The starting design was a 126-residue nanobody, modelled with its CDR2 and CDR3 loops against a response regulator transcription factor from Actinomycetes, possibly just one domain of that protein. Every structure and outcome here comes from computer prediction, not from an experiment.

Target sequence: PGAALTARELEVLALVAEGRTNDEIAHELFLSRATVKTHLVHVYDKLGAPSRTAAVAEARRRGLLRG

Starting nanobody, numbered sequentially along the chain: QVQLQESGGGLVQAGGSLTLSCAVSGLTVSKYPVGWFRQAPGKEREFVAAILGILGLTYYTDSVKGRFTISRDNAKNTVFLQMNSLKPEDTAVYYCAASSDDSFADYRSESQYKYWGQGTQVTVSS

Predicted structure:
């Protein structure tokens, strides 16, 4: 609901916005695939977004993503 | 145990440049958030820039975007703030700050940073 994303959640979100799969994100950040999924659930909830695409769009609207 | 040591401050004319350094010991800068804050006389300390996490994501307060660049050298465990096109309103004591917890929620809030340097004075004359 208005909670700021954590540093790890911002990293996961940045890689999602670049089109990386959950497996690629897990590899890049040294996390399990399950942990990546958990972060994404929290990201979607904090952004009020129902999907991966909606989450990226909302993050851009909030200025959370570079470029 | 964790120590942050700023350097590179000084007196510079408006339009000039300075590079600040923050040498960190006891904490790995490539894993944890590191930020720069500044405090002008009579004002509250305010967020300037941060570099976050393994990816090295960078964030800036609006007033410094396009003029300041935060970066790091992981081998030297050092974070830098390159300040270009300096203005008199950039005059302040600049502090680096670090957190050992990459799960904190607000990189702009000074309360989220546990470790702080002593500060380095930057003075921009007109």
């Amino acid at each position: 609901p208005g909670a700021a994303l954590t540093a790890r959640e911002l990293e996961v979100l940045a890689l999602v916005a670049e089109g990386r799969t959950n497996d690629e994100i897990a590899h890049e950040l040294f996390l399990s695939r399950a942990t990546v999924k958990t972060h994404l659930v929290h990201v979607y909830d904090k952004l009020g977004a129902p999907s991966r695409t909606a989450a990226v769009a909302e993050a851009r609207r909030r200025g959370l993503l570079r470029g | 145990q964790v120590q942050l040591q700023e350097s590179g401050g000084g007196l510079v004319q408006a339009g000039g440049s300075l590079t600040l350094s923050c040498a960190v010991s006891g904490l790995t800068v490539s894993k944890y958030p590191v930020g720069w804050f500044r405090q002008a006389p009579g004002k509250e300390r305010e967020f300037v820039a941060a570099i976050l996490g393994i990816l090295g994501l960078t964030y800036y307060t609006d007033s410094v975007k396009g003029r300041f660049t935060i970066s790091r050298d992981n081998a030297k465990n050092t974070v830098f703030l390159q300040m270009n096109s300096l203005k008199p309103e950039d005059t302040a004591v600049y502090y680096c700050a670090a957190s050992s917890d990459d799960s904190f929620a607000d990189y702009r809030s000074e309360s989220q940073y546990k470790y702080w340097g002593q500060g380095t004075q930057v003075t921009v004359s007109s």

CDR2 made most of the contacts. Its L52, I54, L55, L57 and Y59 covered a largely hydrophobic patch formed by the target's A7, L10, E11, A14, L15, L29 and F30. The backbone of I54 and L55 hydrogen-bonded to target E11, and Y59 to the backbone of target L64. In CDR3, D102 held target R8 through a salt bridge and a backbone hydrogen bond, while A105 and Y107 rested on target A4 and L10, respectively.

## Candidate 1: L55H

With L55H, binding was expected to fall sharply relative to the starting design. In CDR2, leucine had nestled against the target's E11, L15 and L29, whereas histidine gave no reliable pose. A polar ring probably suits this greasy patch poorly, and L55 stayed.

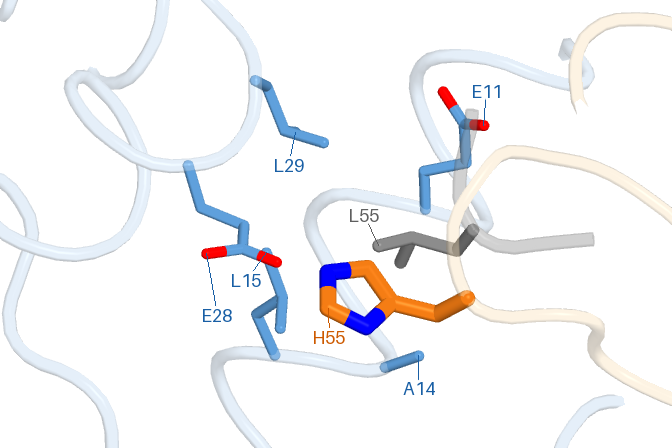
L55H near target E11, A14, L15, E28 and L29, with the old side chain gray, the new one orange and target residues blue. In every panel, a dashed line is a polar contact in that particular model; the discussion ignores those that don't recur across predictions.

## Candidate 2: V29I

As a variant of the starting design, V29I was predicted to bind about equally well. Neither side chain at this CDR1 position made steady contact with the target. Binder D102 lost its backbone bond to target R8 at no evident cost, and the edit was not kept.

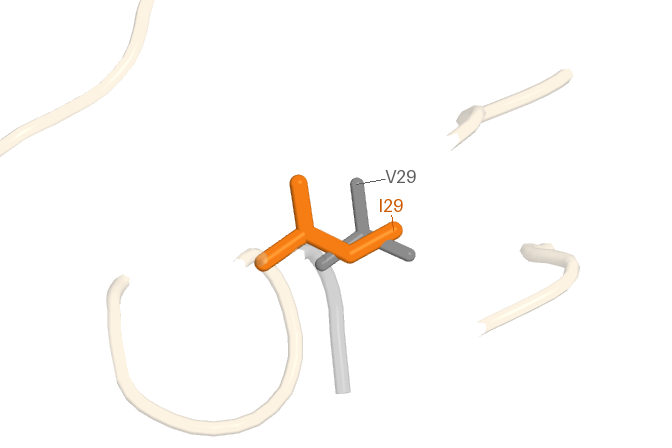
V29I, with no target residue close enough to draw.

## Candidate 3: V34I + D101V + F104N + S109E

The predicted verdict on V34I + D101V + F104N + S109E was an improvement, making it the current lead. Positions 34, 101 and 109 had no steady target contact before or after. F104 had grazed the target's L5, T6 and A7, and N104 grazed A4, T6 and K46 instead. Meanwhile, binder D102 lost its backbone bond to target R8, and A105 its packing on target A4. These contacts do not explain the gain, and no single edit can claim it.

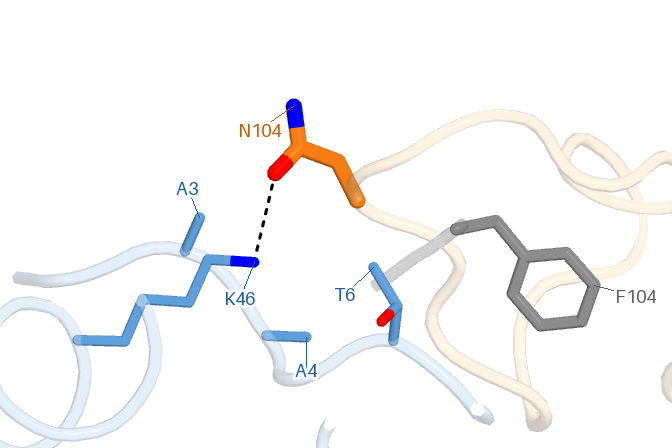
F104N near target A3, A4, T6 and K46, with the old binder laid onto the new pose.

## Candidate 4: Y59H

Y59H was expected to bind far more weakly than the current lead and was dropped. The CDR2 tyrosine had lain against target L10 and L64 while hydrogen-bonding to the L64 backbone. Histidine, which yielded no trustworthy pose, is likely too short and polar to do both jobs.

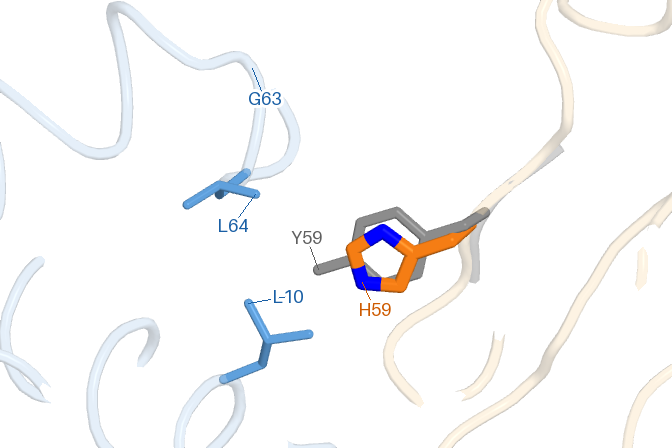
Y59H beside target L10, G63 and L64.

## Candidate 5: L52V

L52V made a weaker predicted binder than the current lead, so leucine remained. Both side chains packed against target A7, leaving no lost contact to blame. The shorter valine may simply fill the space beside that small alanine less snugly.

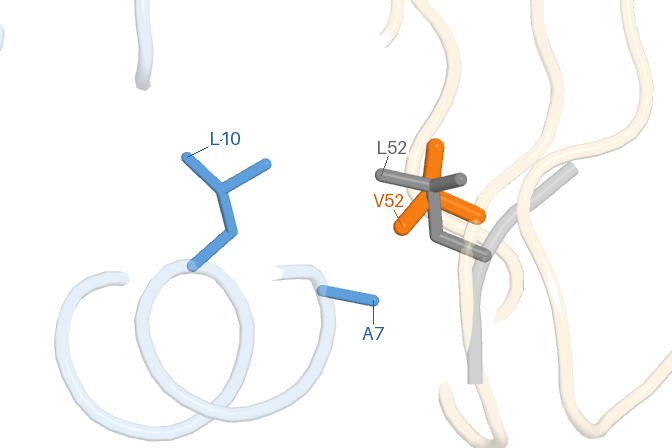
L52V beside target A7 and L10.

## Candidate 6: Y107F

Y107F came out as a predicted improvement and became the current lead. This CDR3 ring sat against target L10 both before and after. The edit removes only a hydroxyl, which had no hydrogen bond to the target, so a purely nonpolar ring plausibly suits the leucine better.

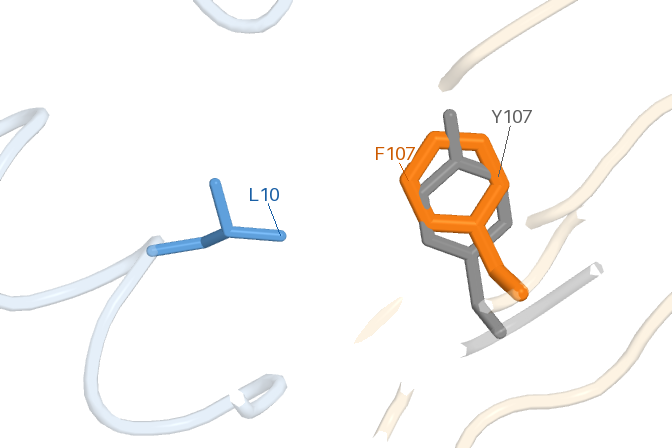
Y107F next to target L10.

## Candidate 7: K31R + S100R + V101P + N104D

With K31R + S100R + V101P + N104D, binding was expected to stay roughly level, and the current lead stood. R31 newly brushed target F30, P101 brushed target A7 and R8, and position 100 still had no steady contact. D104 kept the light touch on target A4 and T6 and approached K46, but formed no salt bridge. Such glancing contacts apparently added little.

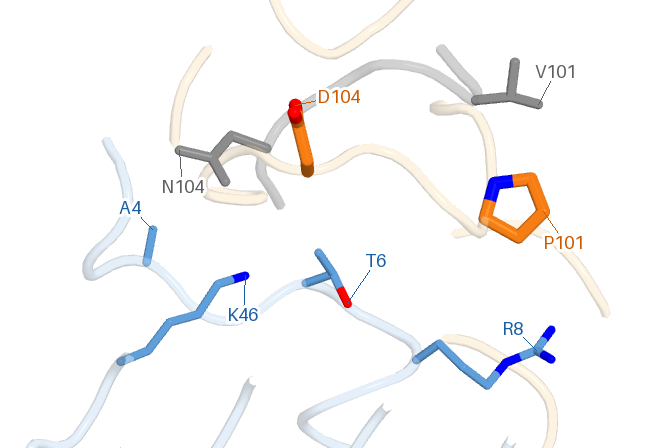
N104D and V101P near target A4, T6, R8 and K46.

## Candidate 8: P33M + L52Y + A105Q + D106S

P33M + L52Y + A105Q + D106S was predicted to be a much weaker binder than the current lead and was set aside. The model could not place it with confidence. Previously, L52 had packed on target A7, with P33 and A105 close by, and D106 had rested on target A4. Larger side chains may have crowded A7, though the edits cannot be judged separately.

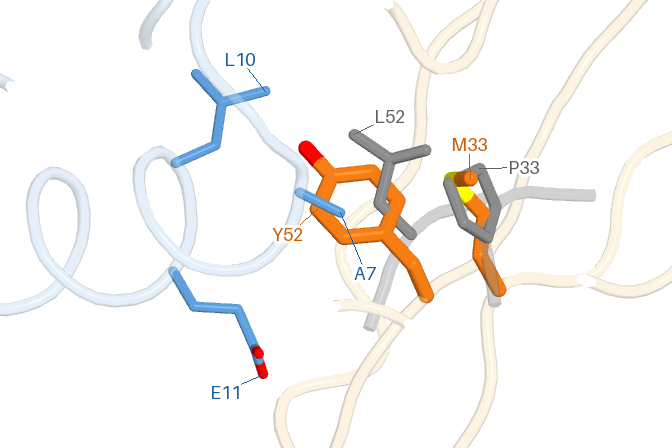
L52Y and P33M near target A7, L10 and E11.

## Candidate 9: L52F + G53Y + I54H + A105G

The prediction for L52F + G53Y + I54H + A105G was a major setback, leaving the current lead in place. No dependable pose emerged. In the lead, L52 met target A7, G53 skimmed target E11, and I54 covered target L29 and F30, while A105 made only light contact. Three consecutive rings may be too bulky for this stretch of CDR2, but the culprit is unresolved.

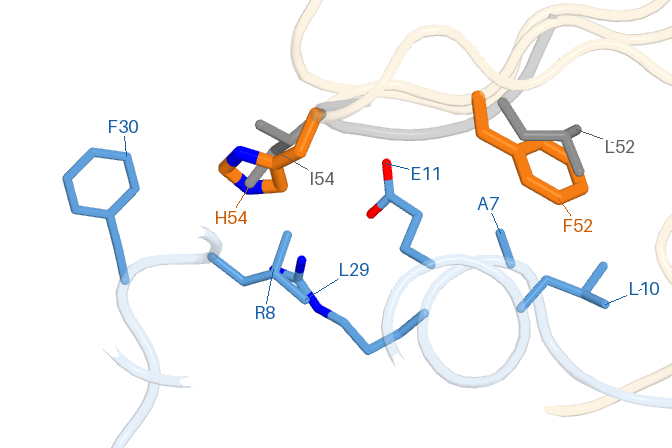
I54H and L52F among target A7, R8, L10, E11, L29 and F30.

## Candidate 10: G56I

G56I was expected to weaken binding greatly, so glycine stayed. Neither residue steadily touched the target, yet the neighboring L57 lost its packing on target A14. Glycine allows backbone angles that isoleucine resists, and the CDR2 loop may need them to position its leucines.

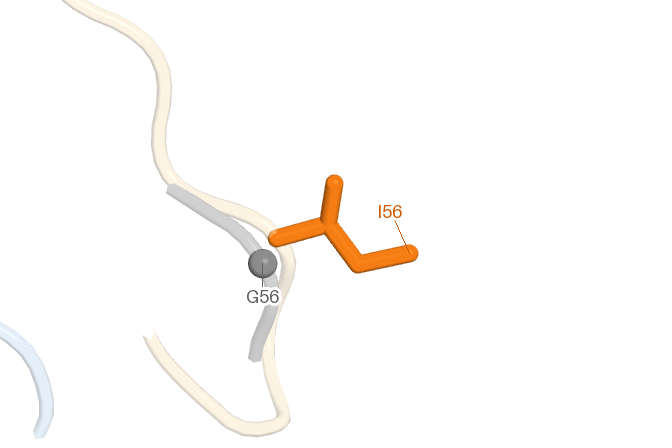
G56I, with no target residue within drawing range.

## Candidate 11: P33A

P33A gave a far stronger predicted binder and took over as the current lead. This CDR1 position only grazed target A7 either way, and the new contacts appeared in CDR3. V101 now packed on target A7 and bonded backbone to backbone with target R8, while N104 made a similar bond with A7. Removing the rigid proline may have let CDR3 settle closer.

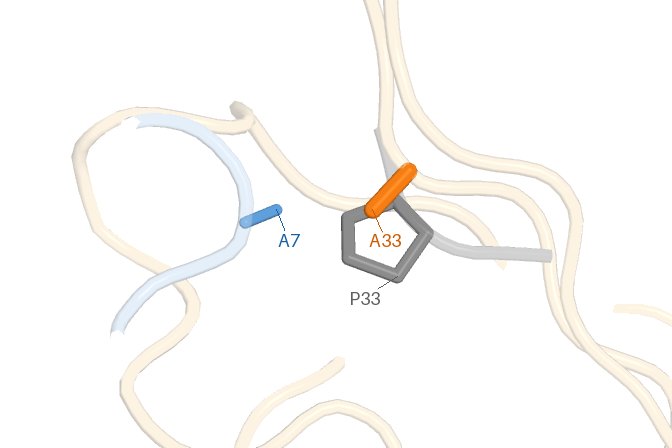
P33A near target A7.

## Candidate 12: A105S

A105S registered as a neutral change in the prediction and was not carried forward. Alanine and serine both sat lightly against the target's A4, L5 and T6, and the added hydroxyl found no partner there.

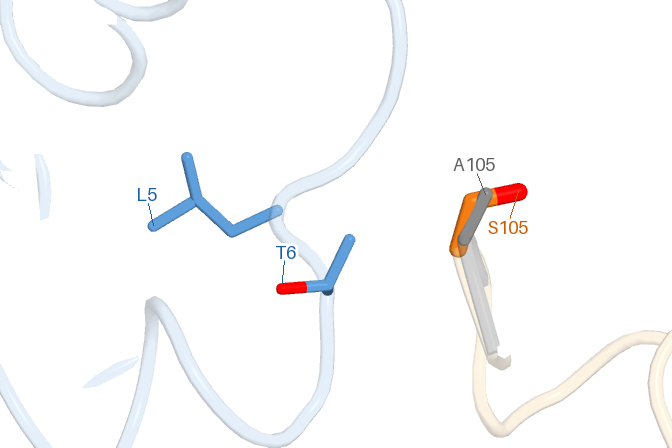
A105S beside target L5 and T6.

## Candidate 13: S103V

With S103V, binding was expected to increase, and this became the current lead. Serine had no steady contact and valine only brushed target T6, but its CDR3 neighbors rearranged. V101 gained a backbone bond to target A7 as N104 lost its own, and N104 instead packed on target T6 and hydrogen-bonded to K46. The branched valine may favor this loop shape, which came out ahead even without the salt bridge from D102 to target R8.

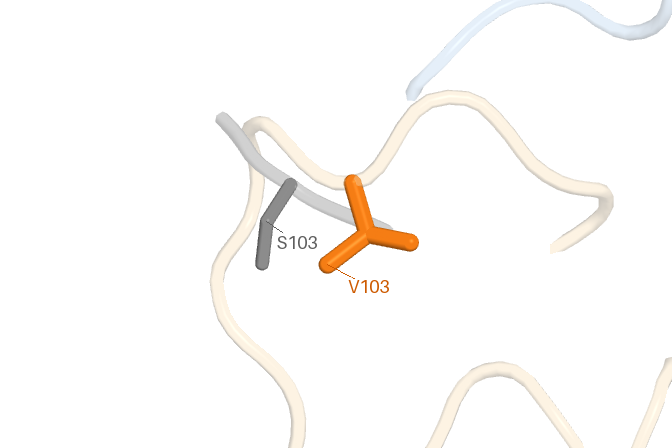
S103V, with no target residue near enough to show.

## Candidate 14: V101L

V101L was modelled as a much weaker binder than the current lead and was discarded. Leucine kept valine's packing and backbone bonds with target A7 and R8, although binder L55 lost contact with target E28. The longer side chain might nudge the whole nanobody, but the contacts hardly explain so large a drop.

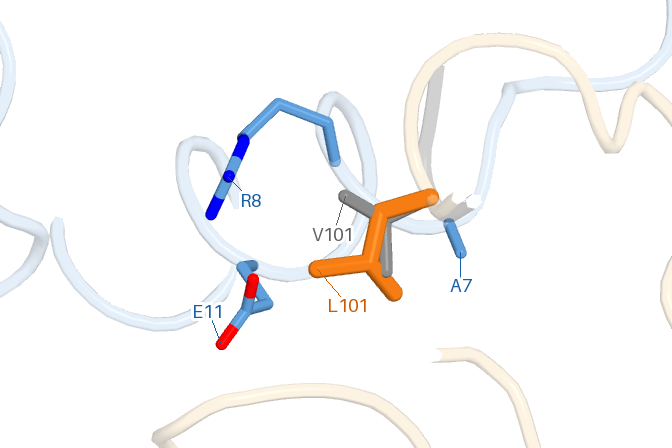
V101L against target A7, R8 and E11.

## Candidate 15: V103Y

V103Y amounted to a large predicted setback, and valine was retained. Where valine had skimmed target T6, tyrosine pressed onto target A7, and A105 gained packing and a backbone bond with target L5. However, V101 lost its packing on A7 and its backbone bonds to A7 and R8. The big ring seems to have displaced a more valuable anchor.

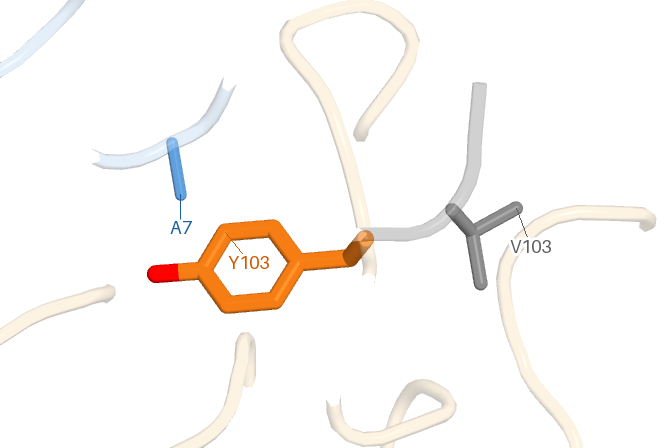
V103Y near target A7, with the old binder laid onto the new pose.

## Candidate 16: I54H + L55Y + T58W + D102Q

With I54H + L55Y + T58W + D102Q, binding was expected to drop steeply, and the current lead held. No convincing pose was found. I54 and L55 had covered the target's L15, L29 and F30 and bonded to E11, whereas T58 and D102 made only marginal contacts. Replacing the aliphatic pair is a likely cause, consistent with L55H, though this candidate isolates nothing.

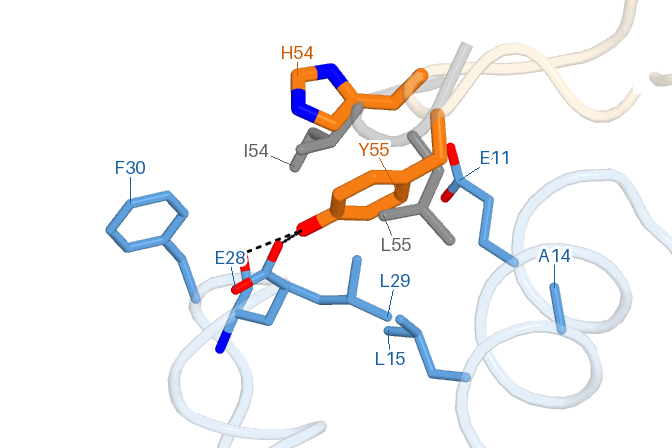
L55Y and I54H among target E11, A14, L15, E28, L29 and F30.

## The overall best design

Candidate 13 was the best design, carrying P33A + V34I + D101V + S103V + F104N + Y107F + S109E. Its interface was modelled with confidence, and its predicted binding was far better than that of the start.

Final sequence: QVQLQESGGGLVQAGGSLTLSCAVSGLTVSKYAIGWFRQAPGKEREFVAAILGILGLTYYTDSVKGRFTISRDNAKNTVFLQMNSLKPEDTAVYYCAASSVDVNADFREESQYKYWGQGTQVTVSS

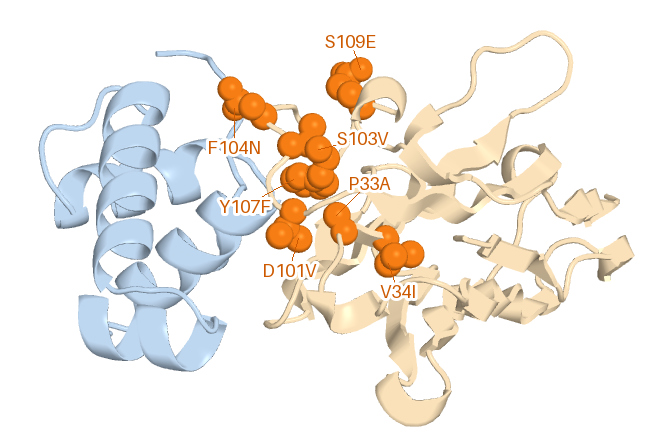
The whole final complex, with the target pale blue, the binder pale orange and side chains that differ from the start shown as orange spheres.

## What this target wants

The predictions favor an aliphatic CDR2 over the target's hydrophobic patch: binder L52 on target A7, I54 on L29 and F30, L55 on L15 and L29, and L57 on L10 and A14. They also favor keeping the backbone bonds to target E11, glycine at binder position 56, and tyrosine at 59 to reach the backbone of target L64.

In CDR3, the preferred arrangement has a compact V101 paired with the backbone of target A7 and R8, N104 against target T6 and K46, D106 on target A4, and a nonpolar F107 on target L10. Alanine at 33 and valine at 103 appear to support that arrangement indirectly, while the salt bridge to target R8 looks dispensable.

The predictions argue against histidine at binder positions 55 or 59, a shorter side chain at 52, isoleucine at 56, extra bulk at 101 or 103, and several new rings in CDR2 at once.